Substitutions in a minibinder designed against a Zophobas morio circadian clock-controlled protein

The target was a circadian clock-controlled protein from the beetle Zophobas morio, possibly a single domain of it.

Target sequence: MRTLLTFVPLLVLSTAAKIPPNFHKCNRNSPDFQTCLLQSARKGILELVRPYPELTIPSLDPFELPEATIGGTEGPVNIQQKFKKCKFYGLPKLQVDDFEFSFQEKWAKLSGVFPEIQMLCDYEMKGQVLVVPVDGKGNSTIILKNVKVWDVLSYEETKKKGKTYPRFKTSSLKIDPELVVFDFESRVDKAFTDNLNLVLNDNWKAIFGDVKGSYEQMFDQIVLSVVNSFFTKVTLEEAFDSA

The site combined a largely helical stretch of the target, from Asp189 to Ala206, with a hydrophobic loop from Leu130 to Pro133. The binder was a 73-residue minibinder that faced this surface with two helices.

Starting binder sequence: MLTEEEEIEAEYMSNKRYLKYYEKEYRRYKRKLDKSNGGDDDDVEFLKMIIKVLSKAIRVTRKSIAELKRMAQ

This is the structural model for those sequences.
Amino acid sequence: MRTLLTFVPLLVLSTAAKIPPNFHKCNRNSPDFQTCLLQSARKGILELVRPYPELTIPSLDPFELPEATIGGTEGPVNIQQKFKKCKFYGLPKLQVDDFEFSFQEKWAKLSGVFPEIQMLCDYEMKGQVLVVPVDGKGNSTIILKNVKVWDVLSYEETKKKGKTYPRFKTSSLKIDPELVVFDFESRVDKAFTDNLNLVLNDNWKAIFGDVKGSYEQMFDQIVLSVVNSFFTKVTLEEAFDSA
Amino acid sequence: MLTEEEEIEAEYMSNKRYLKYYEKEYRRYKRKLDKSNGGDDDDVEFLKMIIKVLSKAIRVTRKSIAELKRMAQ
């Protein structure tokens, strides 16, 4: 089964996609290039409130993640978190502070602030948070407020039919929220969720600090997947002007 | 399936089990803190954080038990 499906897609002619005209292309040889990138990123994020299937770009409003598993640590937050049907709200409101792209060194850098991100999921958790036992499932809402974000991506180039396709290899995402608010609900054990929410929100800095790296790593993989899916269809020569 | 009265009783028993657990853990960690004699500052601060968490959990659970008793008669 898998072999036949893999073989058929490999035989389909691939065609490079064009950037839609509602996105601005910057000239990589212009002395204004970095300023253009920043202005274009600020405008472009506003357009990502719907999907662009031809470019394999998902909507950011909401961004949907079918499943994620966050493993526990040996620290004070020792739980395995399984999230399903996640929806992230607030991503298009990213305030871009900097966006840089280096063709010589083959990296991209982004920084900015999300005023608010809401993560709504179905959850299943098992383990322990600060000696409070955790074993339950239900619906979760996690709100991150005033989230500073930094990401550095690196890529390699592949030539295909005289065109350049970047393949992004690494993403080093860091996030720094001013506040995280947790709201886990369960229909079968209210005493459990009441105490869980109390401990999580009273100690959110320690809680989030302990699991932050795991969330950053999960989002690194999402960023790489989305960016690489886009550049399977779009060449560097199409994404940027070079007159 | 469960009546309102049966749900109240189940929640009451759940709260009593949690209370017993939290009180036991509170005594255990209080002893650990009392035995801490100028050790690692991070270890002491961790013990204090756990005791604070347990103290609040006990207070909330006792309040829930009292409310559930009143609802049951």

On binder helix 1, Tyr18 lay against target Ala191 and Phe192, Tyr21 against Pro133, Tyr22 against Asn195 and Tyr29 against Val131. On helix 2, Ile50 and Leu54 met the target loop, Val53 touched target Val199, and Lys56 formed a salt bridge with target Asp202.

All structures and outcomes described here were computed, not measured. Each variant was made from the current lead, which was initially the starting design.

(1) K56R left predicted affinity about the same. Binder Lys56 had paired with target Asp202, and arginine retained the positive charge suited to that partner. The variant could not be placed reliably on the target, however, so survival of the salt bridge was uncertain. The starting design remained the current lead.

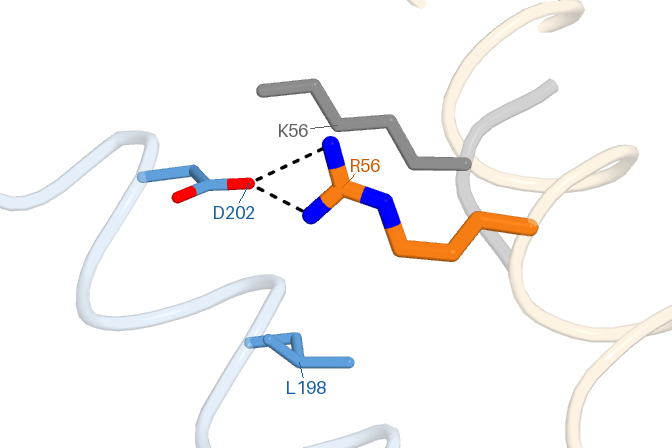
K56R is shown beside target Leu198 and Asp202, with the old side chain gray, the new one orange and target residues blue. Dashes in these pictures mark polar contacts in a single prediction; the text follows the consensus of the predictions, so the two can differ.

(2) S14N/V60K also made no appreciable difference to predicted affinity. On helix 1, Ser14 had grazed target Asp189, and asparagine made only glancing contacts nearby. On helix 2, Lys60 reached target Asp194 and Leu198, where valine had made little contact, and binder Tyr18 gained packing against Asp189. The added contacts brought no net benefit, and neither substitution was kept.

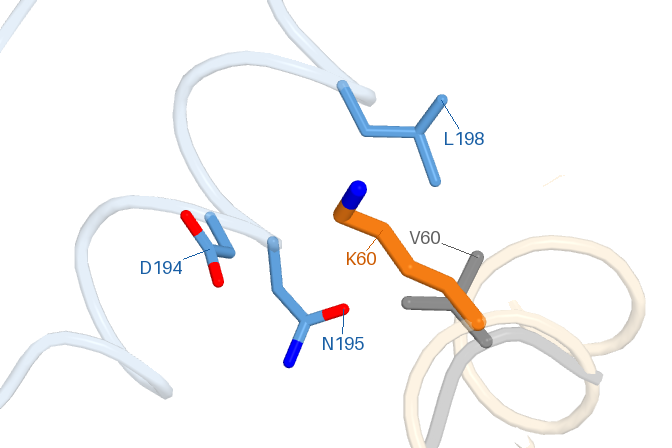
V60K is shown with target Asp194, Asn195 and Leu198.

(3) E11S/Y22D/A57S was a poorer predicted binder and was discarded. Binder Tyr22 had rested on target Asn195, while Glu11 and Ala57 had only brushed Lys190 and Asn195, respectively. Replacing an aromatic ring with a short, charged side chain may have cost packing, but no dependable bound arrangement emerged, and the three effects could not be separated.

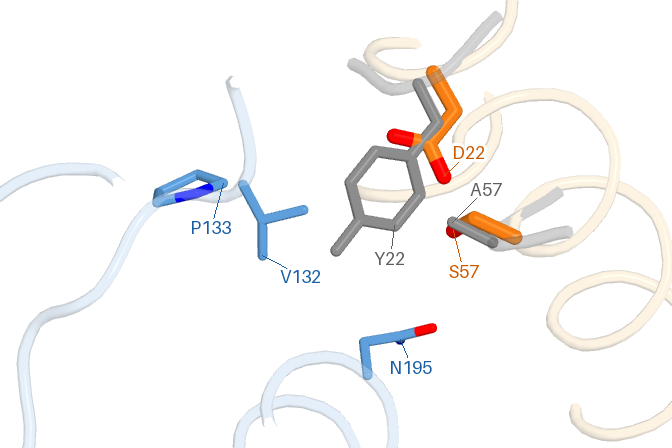
Y22D and A57S are overlaid on the earlier design's pose, near target Val132, Pro133 and Asn195.

(4) With Y29K/K56R, predicted affinity decreased. The binder's placement was again uncertain. Because K56R alone had been neutral, the likelier cause was the loss of binder Tyr29, whose ring had covered target Val131. A charged lysine would generally suit that nonpolar surface less well. The current lead was unchanged.

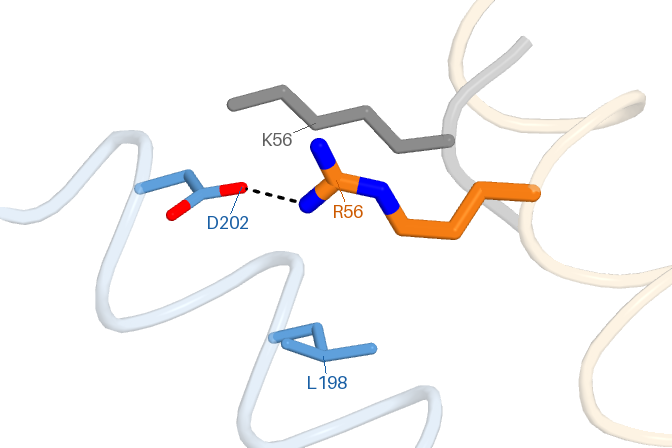
K56R in this variant is drawn next to target Leu198 and Asp202.

(5) Y18Q/L54F decreased predicted affinity and was not retained. Binder Tyr18 had contacted target Ala191 and Phe192, and Leu54 had contacted Val131. Glutamine may have offered too little hydrophobic surface, or phenylalanine may have crowded the target loop. The modelled complex was too uncertain to distinguish these possibilities.

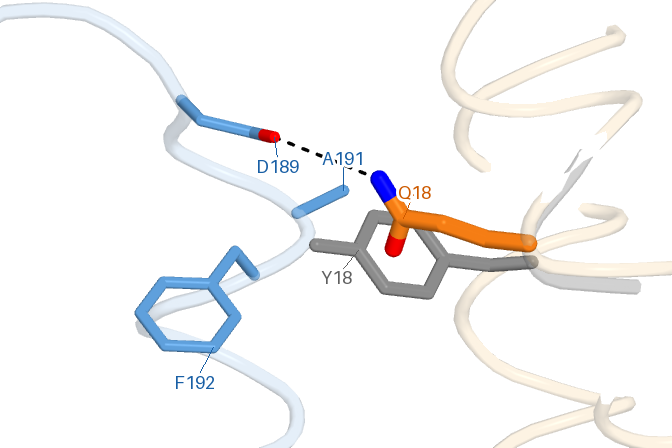
Y18Q is shown with target Asp189, Ala191 and Phe192.

(6) A57L produced a large increase in predicted affinity. Ala57, on helix 2, had scarcely reached target Asn195, whereas leucine packed against both Asn195 and Val199. Binder Tyr22 gained a hydrogen bond to Asn195 and Lys56 gained packing against Asp202, although Glu11 came near the similarly charged target Asp194. Leucine probably filled a space that alanine had left open against the target helix. This variant became the current lead.

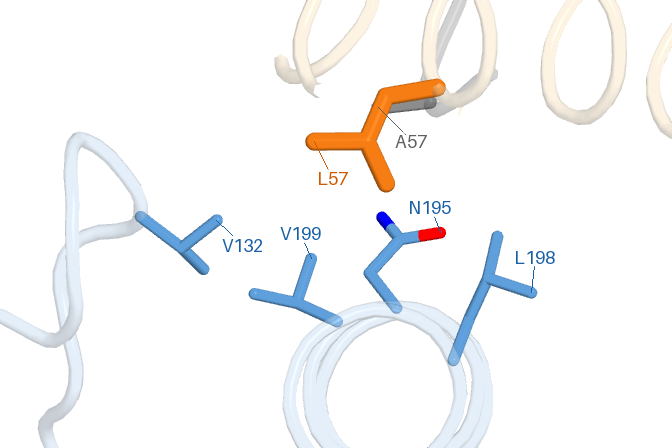
A57L is shown among target Val132, Asn195, Leu198 and Val199.

(7) N15F gave a poorer predicted binder. On helix 1, phenylalanine turned a marginal contact with target Ala191 into packing, and binder Glu11 no longer lay near target Asp194. Both changes looked favorable, so the contacts did not explain the result. Asn15 was retained.

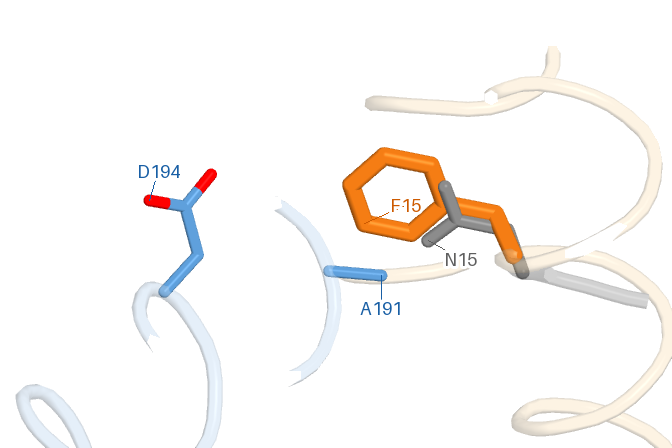
N15F is drawn beside target Ala191 and Asp194.

(8) Predicted affinity decreased with S14G/K56R. In the current lead, Ser14 formed a hydrogen bond to target Asp189, which glycine lost. Arg56 preserved the salt bridge to target Asp202 and the contact with Leu198, but no longer packed against Asp202. The missing hydrogen bond and glycine's tendency to destabilize helices were plausible causes, although K56R had not been tested alone in this background. Both were dropped.

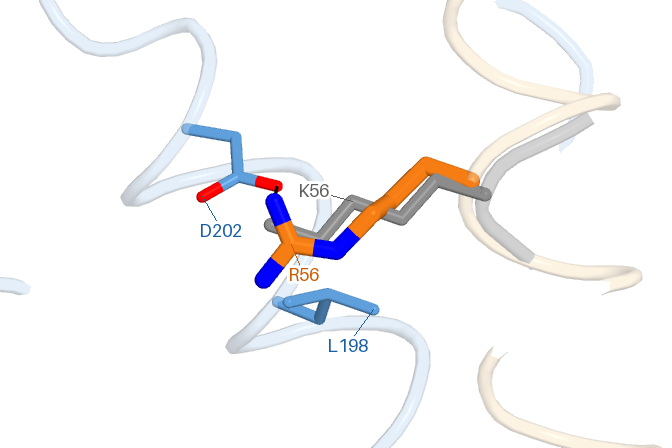
The K56R substitution is shown facing target Leu198 and Asp202.

(9) E11D/N37M was about as good a predicted binder as the current lead. The shorter Asp11 avoided the negative charge of target Asp194 and only grazed Ala191. Position 37, in the binder's loop, made no consistent target contact with either side chain. Relieving the apparent repulsion seemed to matter little, and the variant was not adopted.

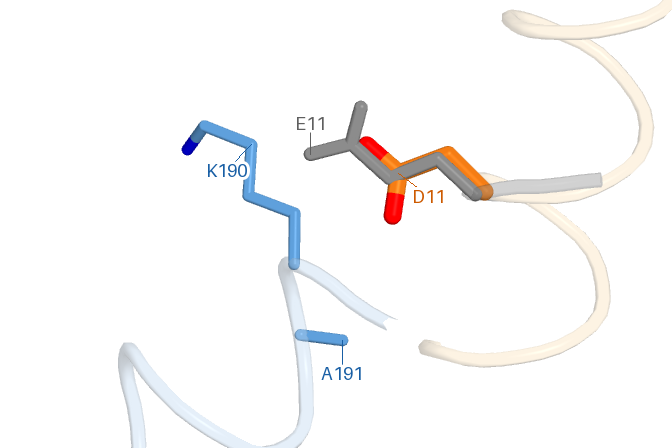
E11D is shown near target Lys190 and Ala191.

(10) After I50V, predicted affinity was essentially unchanged. Binder Ile50 had contacted target Leu130 and Val131, while valine, one carbon smaller, held only Val131. The position thus tolerated a smaller hydrophobic side chain, but isoleucine stayed in the current lead.

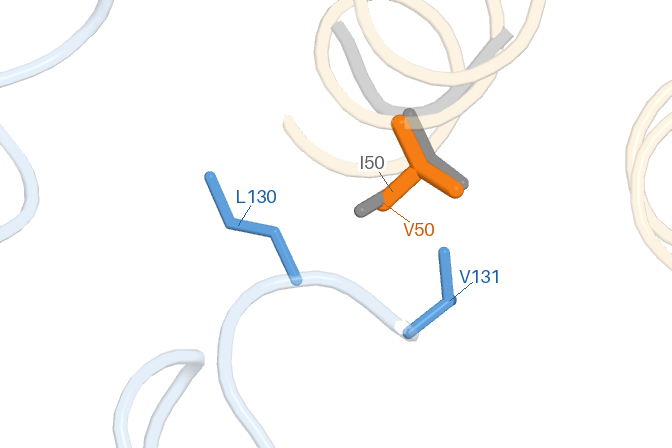
I50V is drawn against target Leu130 and Val131.

(11) Y29E/V53P/L57R was a far poorer predicted binder and was rejected. Binder Tyr29 had packed against target Val131, Val53 against Val199, and Leu57 against Asn195 and Val199. The variant, which had no well-defined binding mode, put charges at two of these largely nonpolar contacts and a proline within helix 2. Burial of charge and distortion of the helix could both have contributed.

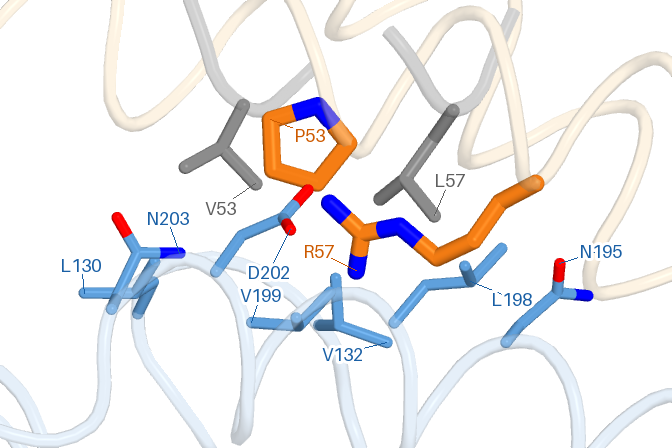
L57R and V53P are shown with target residues including Asn195, Leu198, Val199 and Asp202.

(12) I50L/T61N increased predicted affinity. Leu50 maintained the contacts with target Leu130 and Val131. Farther along helix 2, Asn61 formed a hydrogen bond to target Asn195, which threonine had hardly reached. Meanwhile, binder Tyr21 lost its hydrogen bond to the Val131 backbone, and Tyr29 lost its packing on that residue. The pairing of two amides may have outweighed these losses, though neither substitution was tested alone. Both entered the current lead.

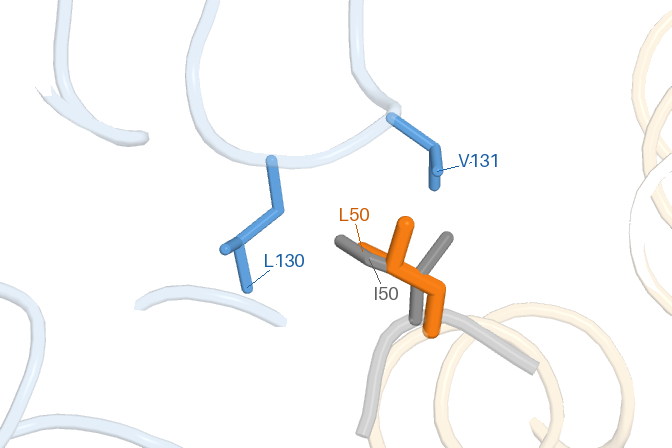
I50L is shown with target Leu130 and Val131.

(13) V53F/L54I led to a decrease in predicted affinity. Phe53 spread across target Leu198, Val199 and Asp202, and Ile54 still contacted Val131. Binder Lys56 lost its packing against Asp202, Tyr18 lost a hydrogen bond to Asp189, and Glu11 exchanged a salt bridge with Lys190 for backbone hydrogen bonds close to the negative Asp189. The bulky ring may have shifted the binder at the expense of other interactions. The variant was set aside.

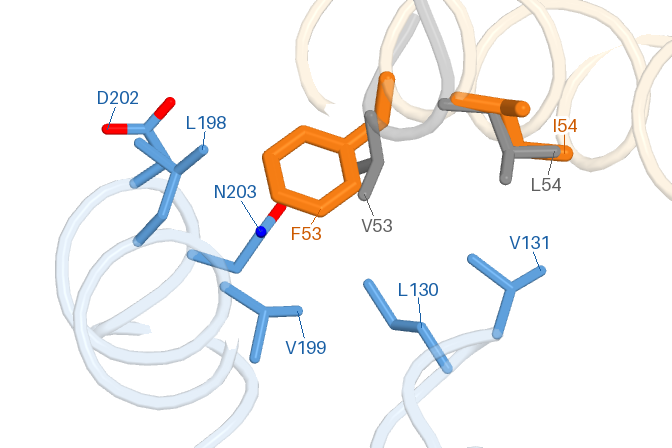
V53F and L54I are drawn with target residues including Val131, Leu198, Val199 and Asp202.

(14) Y21L/Y22F was a better predicted binder. On helix 1, Leu21 kept the contact with target Pro133, replacing a tyrosine that had already lost its backbone hydrogen bond. Phe22 gave up the hydrogen bond to target Asn195 but still packed there, and it also reached Val131 and Val132. Binder Glu11 and Tyr18 changed as in variant 13, suggesting that those shifts did not decide either outcome, and Leu50 lost contact with Val131. Less polar side chains probably suited the hydrophobic loop, and the pair was carried forward.

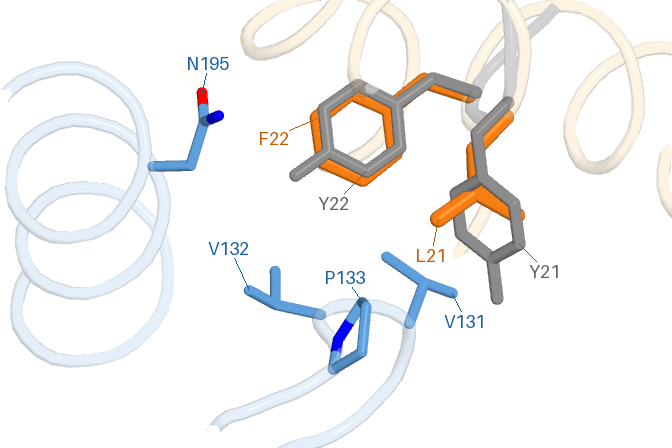
Y22F and Y21L are shown beside target Val131, Val132, Pro133 and Asn195.

(15) A10R/E11D/N15F had little net effect on predicted affinity. Unlike alanine, Arg10 reached target Val188 and hydrogen-bonded to its backbone. Phe15 packed against target Lys190, Ala191 and Asp194, and binder Leu50 regained Val131. Asp11, however, lost the packing and backbone hydrogen bonds that glutamate had made with Lys190 and Ala191. Gains and losses may have cancelled, and the current lead stood.

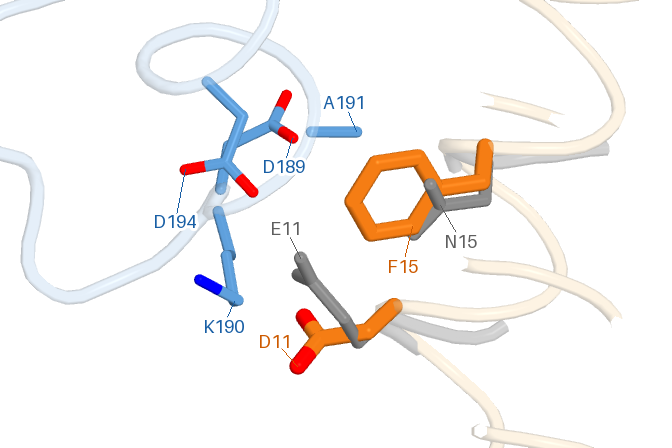
E11D and N15F are shown with target Asp189, Lys190, Ala191 and Asp194.

(16) Predicted affinity increased with I51V/V53A/L54A. On helix 2, position 51 had no persistent target contact before or after. Ala53 touched the target only lightly, as valine had in the current lead, and Ala54 still packed against target Val131. Binder Glu25, Tyr29 and Leu50 all gained contact with Val131, while Glu11 lost its backbone hydrogen bonds and its proximity to Asp189. Smaller side chains may have let the target loop settle between the binder helices, though no single substitution could be credited. All three were kept.

Variant 16 was the best design overall and a far better predicted binder than the start, with a confidently modelled interface. It carried Y21L/Y22F/I50L/I51V/V53A/L54A/A57L/T61N.

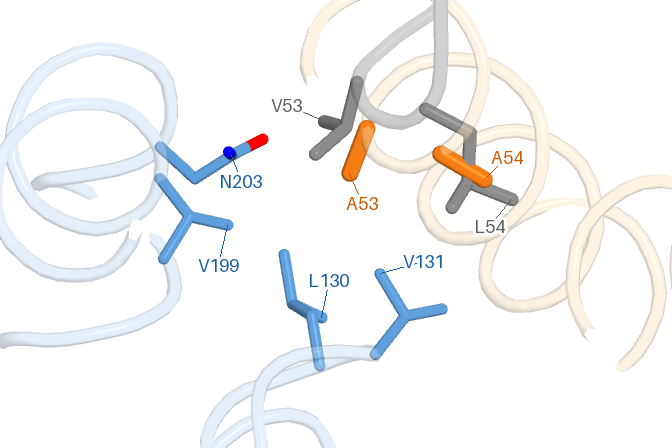
V53A and L54A are shown with target Leu130, Val131, Val199 and Asn203.

Final binder sequence: MLTEEEEIEAEYMSNKRYLKLFEKEYRRYKRKLDKSNGGDDDDVEFLKMLVKAASKLIRVNRKSIAELKRMAQ

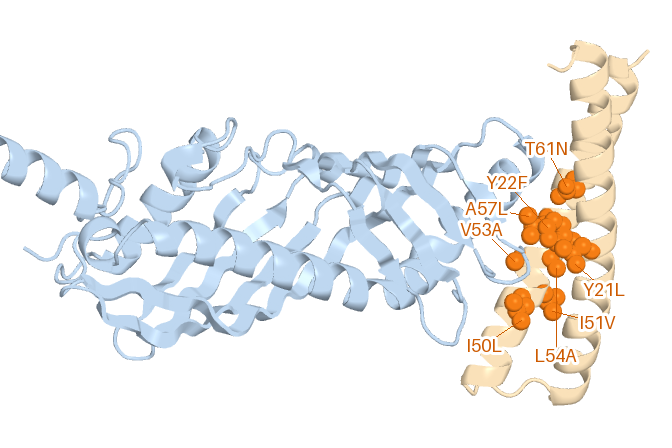
The final complex is shown with the target pale blue, the binder pale orange and side chains that differ from the start as orange spheres.

The predictions favored a binder that covered both the target helix and the neighboring hydrophobic loop. Against the helix, the clearest preference was for leucine over alanine at binder position 57, finally packed on target Asn195 and Leu198. Around it, the best design placed an amide at 61 to bond with Asn195, a positive charge at 56 to pair with Asp202, an aromatic ring at 18 over Ala191 and Phe192, and serine at 14 to bond with Asp189.

Against the loop, the predictions favored nonpolar side chains at binder positions 21, 22 and 50 and tyrosine at 29, combined with small residues at 53 and 54. Binder Phe46, on target Gly75 and Pro76, and Met49, on Leu130 and Ala206, extended the interface but were never varied.

Poorer predicted binders carried charges at 22, 29 or 57, phenylalanine at 53 or 54, glutamine at 18, or glycine or proline within a helix, although all of these were tested only in combinations. Phenylalanine at 15 was unfavorable on its own. Overall, the predictions favored side chains sized to the available space, and extra contacts alone did not ensure an improvement.